The target was the pyridoxamine 5'-phosphate oxidase N-terminal domain-containing protein.

Target sequence: MTWKSNFEKGKEVVLATSSKDNIPNANIVISLGFVDDKLLVADCQMNNTIKNLKENQNICVVGGYFRIKGKVEIYSSGKYFDLCVKDNSDYKVNNAILITINDIFDLDKITSVE

Starting minibinder sequence: SSNLSPANRKLKEEAEALVKRIIKEVDELWDIRDEIGEAERKRQKQALKKELQAMERRVKAWLDRENTRDSRETYKKVRRALLLSFMD

Structure prediction before any mutation:
């Protein structure tokens, strides 16, 4: 079982974001899993999270005892958006949030993941 | 999954119907936000959240008593609606 199992499609994960003025927010979302080695999340009714990400693309994601740090791309159309819509057909999807992973930390063993 | 007691079948149907209604009503509140104003939108959205949280407690109690495919799937639907419609 690798660190990825904590972020696979259907897992609840924490997104930590901050405004340009360093005001933090944390939210629990449902991962849509990995696409092109990036983590995909749908924005259906986000408010503070999407506002932060539009002005500060830095993100921290916690799944189980693993912490990802990375950067976000936001899409309102195209491949990643269409995947979010497909997987959330009962919901209005406003954006796809695609997270490039820059580092991974094991919070239990207190070490970086290779 | 076809082996539901009448009470559990009723709860499942109530939960599924409530989820569908709330998803629709949250979207409608967003669509008319400029007409009703942010304060009224938040008030009505909070009322919908309270309804769904009450259902979450009922379905969680069912799941805790009987961990079956139906109770897990019903709880998952309610939990997903809470996260996708109200969290943040």
């Amino acid at each position: 079982m690798t660190w990825k199992s904590n972020f696979e499609k259907g897992k609840e994960v924490v997104l930590a974001t901050s405004s340009k003025d360093n005001i933090p927010n944390a939210n629990i979302v449902i991962s849509l899993g990995f696409v092109d080695d990036k983590l995909l999340v749908a924005d259906c009714q986000m408010n503070n999270t999407i506002k932060n990400l539009k002005e500060n693309q830095n993100i921290c994601v916690v799944g189980g005892y693993f912490r990802i740090k990375g950067k976000v791309e936001i899409y309102s159309s195209g491949k990643y958006f269409d995947l979010c819509v497909k997987d959330n057909s009962d919901y209005k999807v406003n954006n796809a949030i695609l997270i490039t992973i820059n580092d991974i930390f094991d919070l239990d063993k207190i070490t970086s993941v290779e | 999954s076809s082996n539901l007691s009448p009470a559990n079948r009723k709860l499942k149907e109530e939960a599924e119907a409530l989820v569908k209604r709330i998803i629709k009503e949250v979207d409608e509140l967003w669509d008319i936000r400029d007409e009703i104003g942010e304060a009224e939108r938040k008030r009505q959205k909070q009322a919908l959240k309270k309804e769904l949280q009450a259902m979450e407690r009922r379905v969680k109690a069912w799941l805790d008593r009987e961990n079956t495919r139906d109770s897990r799937e019903t709880y998952k639907k309610v939990r997903r609606a809470l996260l996708l419609s109200f969290m943040d």

All structures and binding effects described here were predicted by computation, and none was measured.

## Mutant 1: R80Q

Binder Arg80, in helix 3, lay against target Ile30 and hydrogen-bonded to Asn88 and the Asp87 backbone. If R80Q were introduced, the prediction ran, the target would find the binder an essentially unchanged partner. Glutamine lost both hydrogen bonds but kept the Ile30 contact and reached target Tyr91, so added packing may have offset the polar loss. The starting design remained the template.

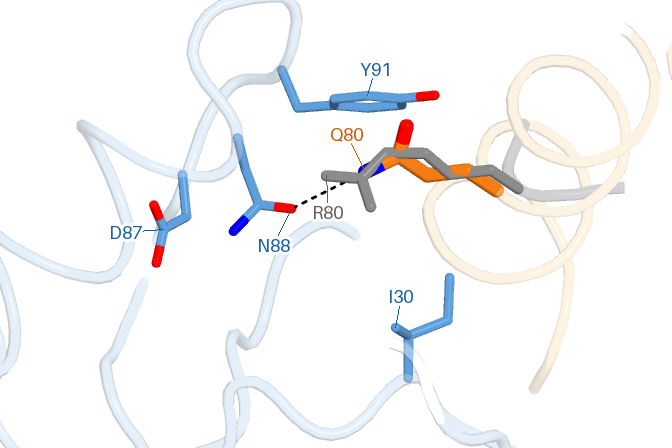
R80Q beside target Ile30, Asp87, Asn88 and Tyr91, with the old side chain gray, the new one orange and target residues blue. Dashes in these pictures mark polar contacts in a single prediction; the text follows the consensus of the predictions, so the two can differ.

## Mutant 2: L84M

Binder Leu84, a turn further along helix 3, rested on target Tyr91. Predicted binding after L84M was on par with that of the template. The longer, more flexible methionine touched target Cys44 and Asn88 as well as Tyr91, but the cost of ordering it may have cancelled any gain. Leucine stayed.

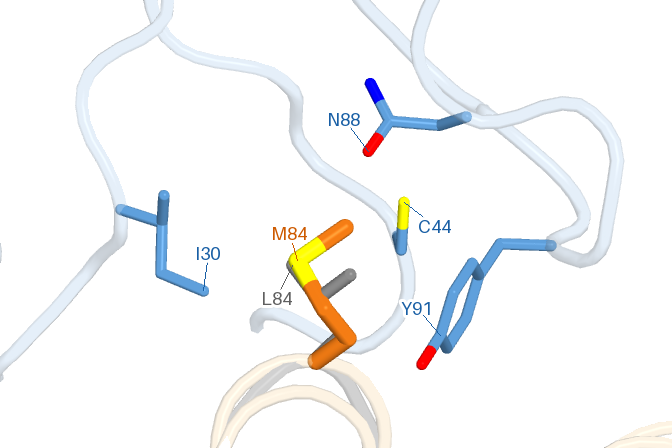
L84M with target Ile30, Cys44, Asn88 and Tyr91.

## Mutant 3: D27E+R79H+L84F

Binder Asp27, in helix 1, grazed target Gln45 and Lys92. In helix 3, Arg79 formed a salt bridge with target Glu12, and Leu84 met target Tyr91. With D27E+R79H+L84F, the modelled binder held the target less firmly and was set aside. No reliable bound structure emerged. A shorter, mostly neutral histidine could have broken the salt bridge, or phenylalanine could have crowded Tyr91, but the effects were not separable.

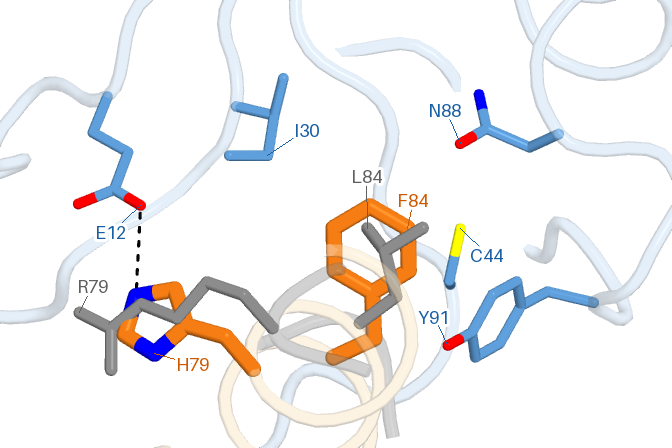
L84F and R79H with target Glu12, Ile30, Cys44, Asn88 and Tyr91.

## Mutant 4: M87P

Met87, in the binder's C-terminal loop, made only glancing contact with target Asn27, Ile28 and Gln45. With M87P engineered in, the target was predicted to find the binder a far tighter partner. Proline nestled against target Gln45 and Met46, and its backbone hydrogen-bonded to Asn27. Binder Asp88 meanwhile lost its hydrogen bonds to target Asn25 and Asn27 and its packing against Thr49. A compact nonpolar side chain probably fitted this surface better than a long, mobile one. This mutant became the template.

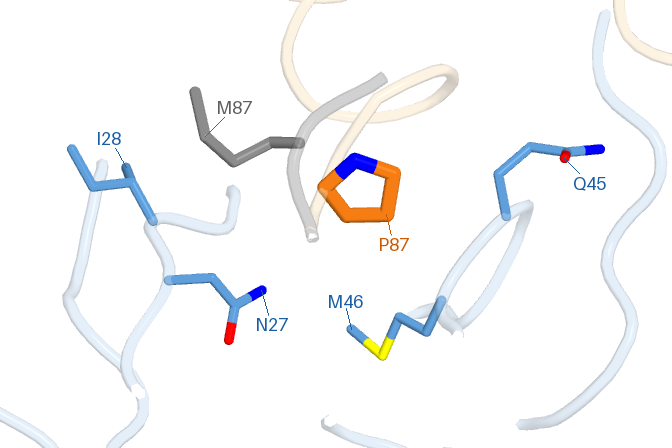
M87P with target Asn27, Ile28, Gln45 and Met46.

## Mutant 5: I23K

Binder Ile23, in helix 1, leaned on target Asp90 and Tyr91. Computed binding after I23K roughly matched that of the template, which was retained. Lysine kept the Tyr91 contact and formed a salt bridge with Asp90. Binder Arg80 also paired with Asp90, while losing its bond to the target Asp87 backbone. The new charge pairs may have done little more than repay that loss and the cost of shedding water.

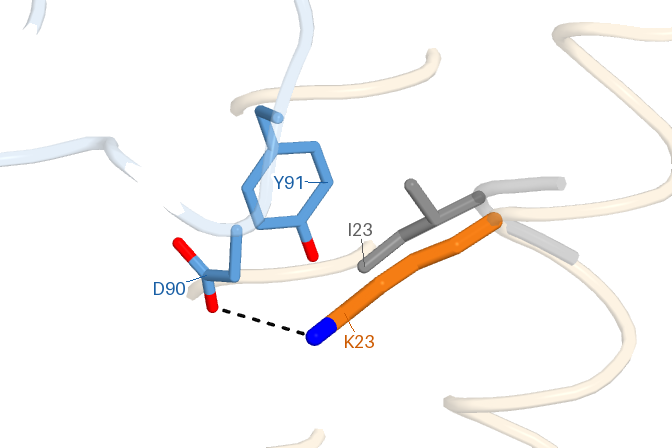
I23K with target Asp90 and Tyr91.

## Mutant 6: I23W+R79Y+D88S

Binder Ile23 contacted target Asp90 and Tyr91, and binder Arg79 paired with target Glu12. The binder's terminal Asp88 hydrogen-bonded to the backbone of target Asn47, Asn48 and Thr49, and to the Thr49 side chain. With I23W+R79Y+D88S, the binder was predicted to hold the target far less firmly, and it was dropped. Its position on the target was uncertain. Removing two charged side chains with polar partners was a plausible cause, as was the bulk of tryptophan.

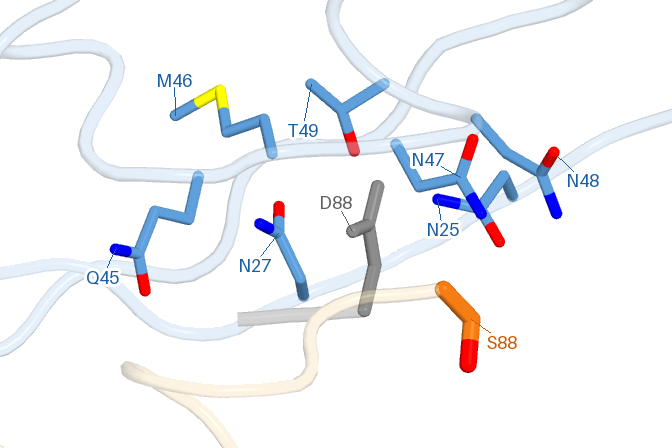
D88S with target Asn25, Asn27 and Gln45 through Thr49.

## Mutant 7: R80Q+L83I+D88K

Binder Arg80 bonded to target Asp87 and Asn88, while its helix 3 neighbor Leu83 covered target strand residues Glu12, Ile28 and Ile30. Binder Asp88 engaged target Asn47 through Thr49. If R80Q+L83I+D88K were built in, the target was expected to find the binder a far looser partner. No dependable complex was obtained, and the template stood. R80Q alone had been neutral in the starting design, so suspicion fell on the reversed charge at 88 or the altered branching at 83.

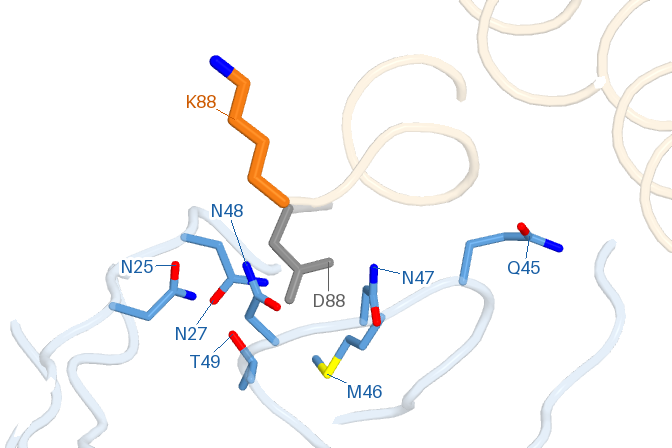
D88K with target Asn25, Asn27 and Gln45 through Thr49.

## Mutant 8: D27E+S85Y+P87I

In the template, Asp27 hydrogen-bonded to target Gln45, Ser85 in helix 3 brushed target Gln45 and Tyr91, and Pro87 met target Asn27, Gln45 and Met46. Predicted binding after D27E+S85Y+P87I was far worse than that of the template, so none was kept. The binder could not be placed with confidence. Tyrosine may have been too large for the serine site, or isoleucine may have disturbed the loop, but neither was tested alone.

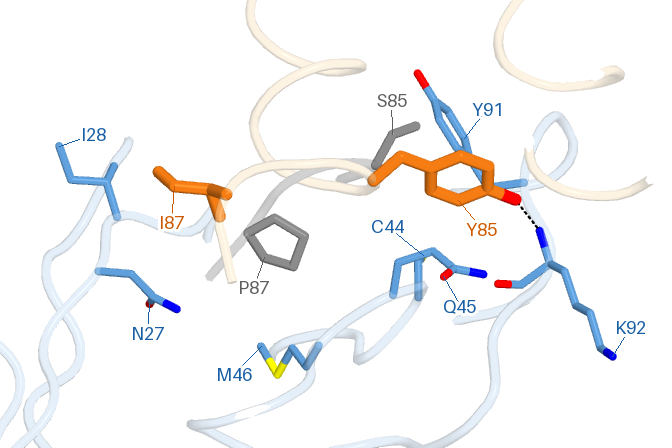
S85Y and P87I with target residues including Asn27, Gln45, Met46 and Tyr91.

## Mutant 9: P87V

Binder Pro87 sat against target Gln45 and Met46, with a backbone hydrogen bond to Asn27. With P87V, the modelled binder held the target about as firmly. Valine lacked that bond but touched all three residues. Binder Asp88 gained bonds to target Asn25 and Asn27 and traded packing against Met46 for Thr49. Compact nonpolar shape therefore seemed more important than the ring itself. Proline stayed in the template.

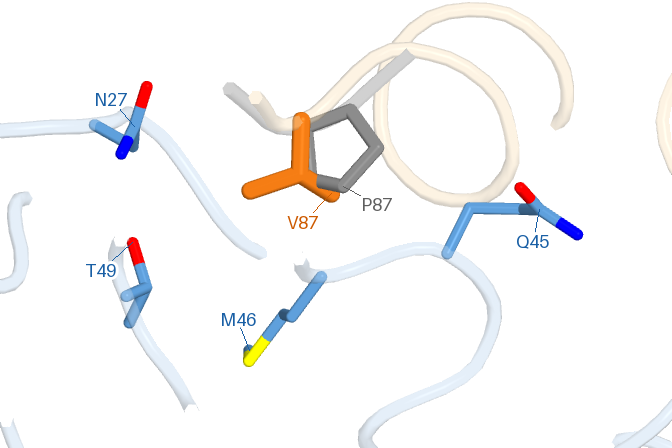
P87V with target Asn27, Gln45, Met46 and Thr49.

## Mutant 10: D88F

Binder Asp88 lay among target Asn27, Met46, Asn47 and Asn48, hydrogen-bonding along Asn47 through Thr49. If D88F were introduced, the target was predicted to find the binder a looser partner. Phenylalanine lost that network and made only a backbone hydrogen bond to target Asn27. Backbone amides and a threonine hydroxyl suit a carboxylate, which likely explained why an aromatic ring was a poor substitute. Aspartate was kept.

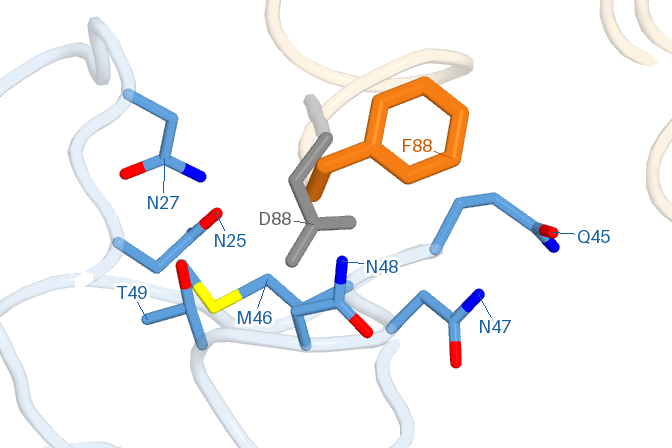
D88F with target Asn25, Asn27 and Gln45 through Thr49.

## Mutant 11: A81F

Binder Ala81, in helix 3, hydrogen-bonded through its backbone to target Tyr91. Computed binding after A81F was far worse than that of the template, and alanine stayed. There was no trustworthy bound arrangement to inspect, but a large ring here probably kept the helix from approaching Tyr91 closely.

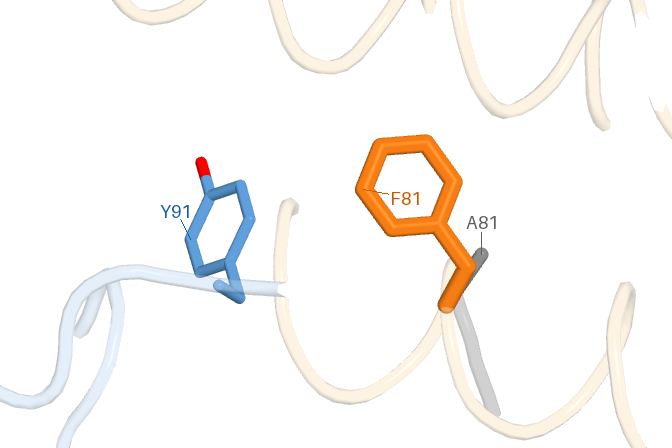
A81F with target Tyr91.

## Mutant 12: K45Q

Binder Lys45, in helix 2, hydrogen-bonded to the target's Gln45. With K45Q, the binder was predicted to hold the target about as firmly. The new glutamine had no lasting target contact, but binder Trp30 picked up a hydrogen bond to target Gln45, perhaps compensating. The mutation was not carried forward.

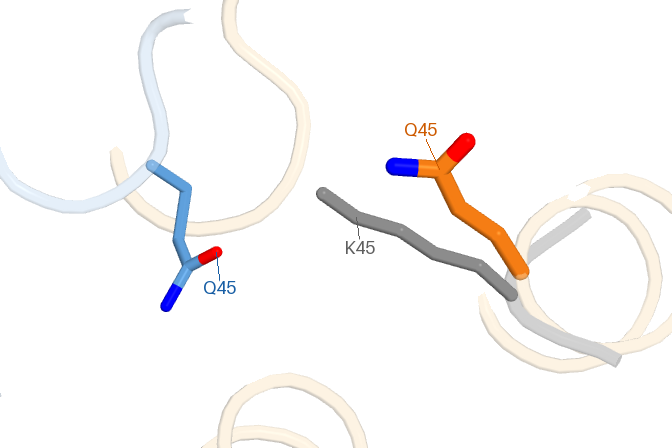
Binder K45Q with the target's Gln45.

## Mutant 13: D27Q

Binder Asp27 also hydrogen-bonded to target Gln45. With D27Q engineered in, the target was expected to find the binder much the same partner. The longer, neutral glutamine lay against target Lys92 instead, apparently exchanging one modest contact for another. The template was unchanged.

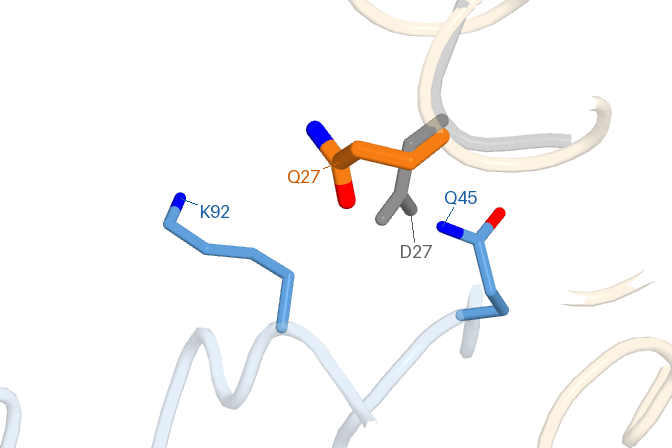
D27Q with target Gln45 and Lys92.

## Mutant 14: L83Y+S85Q+P87Y

Binder Leu83 covered target Glu12, Ile28 and Ile30, Ser85 skimmed target Gln45 and Tyr91, and Pro87 engaged target Asn27, Gln45 and Met46. Modelled binding after L83Y+S85Q+P87Y was far worse than that of the template, and the mutant was discarded.

Tyr83 lost target Ile30, and Tyr87 retained only a faint contact with target Asn27. Gln85 settled against target Gln45 and Tyr91, while binder Leu84 and Asp88 gained hydrogen bonds to target Gln45 and Asn25, respectively. The packing lost at the two tyrosines may have outweighed these additions, though no single mutation could be blamed.

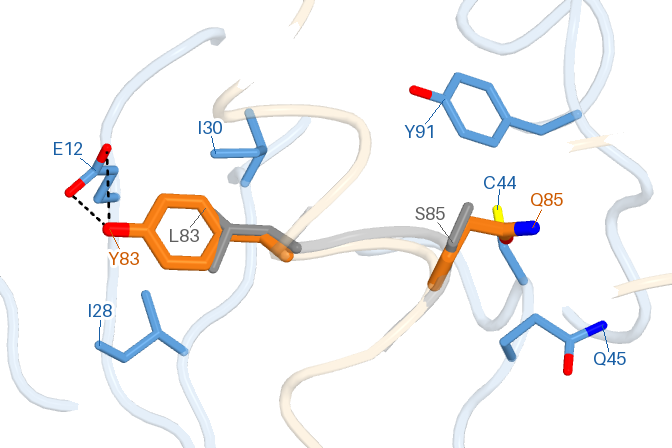
L83Y and S85Q with target Glu12, Ile28, Ile30, Cys44, Gln45 and Tyr91.

## Mutant 15: A81I

Binder Ala81 met target Tyr91 through a backbone hydrogen bond. With A81I, the binder held the target less firmly in the prediction. Isoleucine touched Tyr91, but the hydrogen bond was gone. The penalty was milder than with phenylalanine, consistent with growing bulk obstructing a close backbone approach. Alanine was again retained.

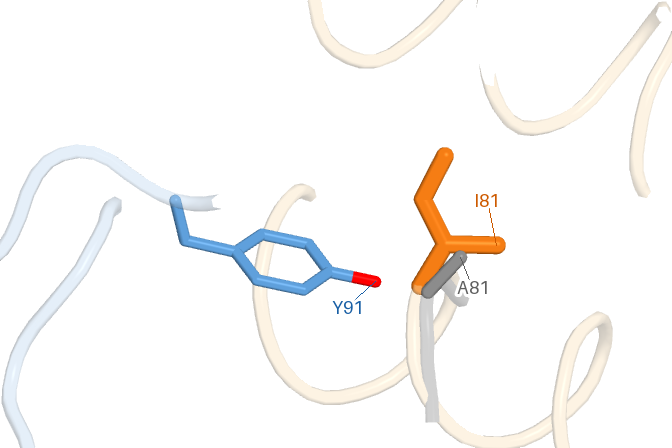
A81I with target Tyr91.

## Mutant 16: R80K

Binder Arg80 still rested on target Ile30 and bonded to Asn88 and the Asp87 backbone. If R80K were built in, the target was predicted to find the binder a tighter partner. Lysine preserved all these contacts and added packing against target Tyr91, while binder Leu84 gained target Ile30 and Asn88. Glutamine had reached Tyr91 but lost the hydrogen bonds, so lysine's advantage probably lay in having both. This mutant became the template.

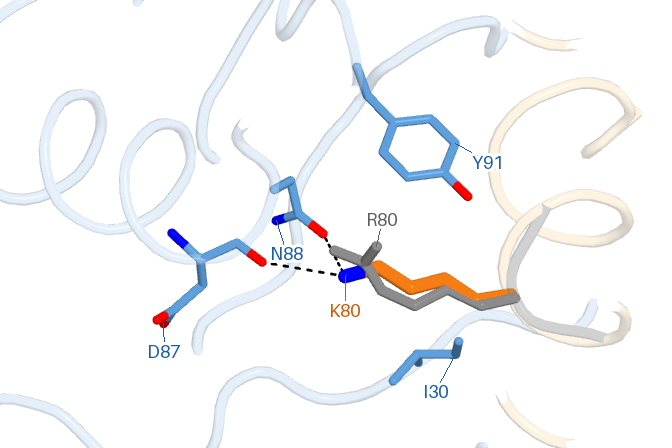
R80K with target Ile30, Asp87, Asn88 and Tyr91.

## Mutant 17: D27E+W30H+R69K

Binder Asp27 bonded to target Gln45, whereas binder Trp30 in helix 1 and Arg69 in helix 3 had no persistent target contact. Predicted binding after D27E+W30H+R69K was better than that of the template, and all three were kept.

Glu27 lay along target Lys92 and hydrogen-bonded to its backbone, His30 grazed target Gln45, and Lys69 still lacked a steady partner. Binder Leu84 gained a backbone-to-backbone hydrogen bond with target Gln45, while binder Lys45 lost its bond to that residue. Glutamate's reach and charge may have helped, since glutamine had touched Lys92 without bonding, but D27E was never tested alone.

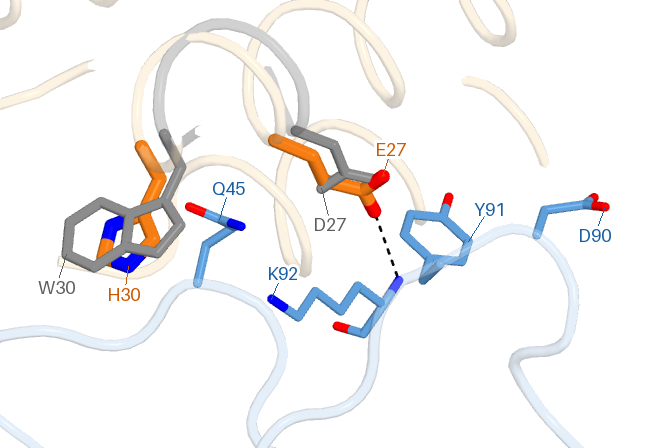
D27E and W30H with target Gln45, Asp90, Tyr91 and Lys92.

## The resulting design and the target's preferences

The best design carried D27E+W30H+R69K+R80K+M87P. Its interface was modelled with confidence, and its predicted binding was far better than that of the start.

Final sequence: SSNLSPANRKLKEEAEALVKRIIKEVEELHDIRDEIGEAERKRQKQALKKELQAMERRVKAWLDRENTKDSRETYKKVRKALLLSFPD

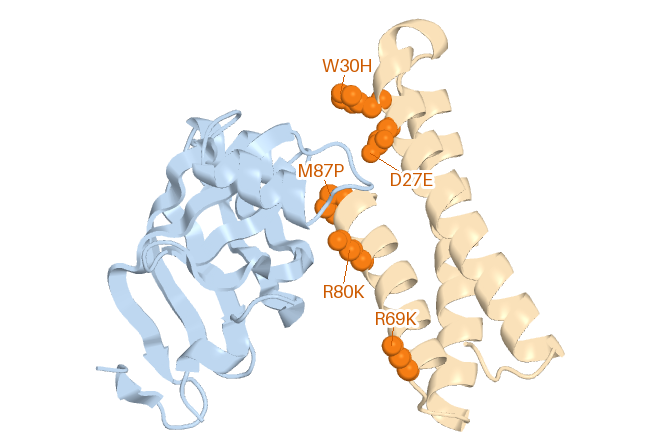
The whole final complex, with the target pale blue, the binder pale orange and side chains that differ from the start as orange spheres.

The predictions favored an interface carried by the binder's helix 3 and C-terminal loop. They preferred a compact nonpolar residue at 87, proline or valine, against target Gln45 and Met46, and aspartate at 88 to bond with target Asn47 through Thr49. Position 81 did best with a small alanine beside target Tyr91. At 80, lysine combined packing against target Ile30 and Tyr91 with bonds to Asp87 and Asn88, and at 84 leucine or methionine served equally.

Binder Arg79 opposite target Glu12, Leu83 over the target's strands and Glu27 beside target Lys92 also belonged to the favored design, though their support came only from combined mutations. Binder positions 23, 27 and 45 each tolerated a polar replacement without predicted gain.

The predictions argued against bulk at 81 and against losing the side-chain carboxylate at 88. Less directly, they discouraged tyrosine at 83, 85 and 87, which appeared only in combinations with far weaker computed binding.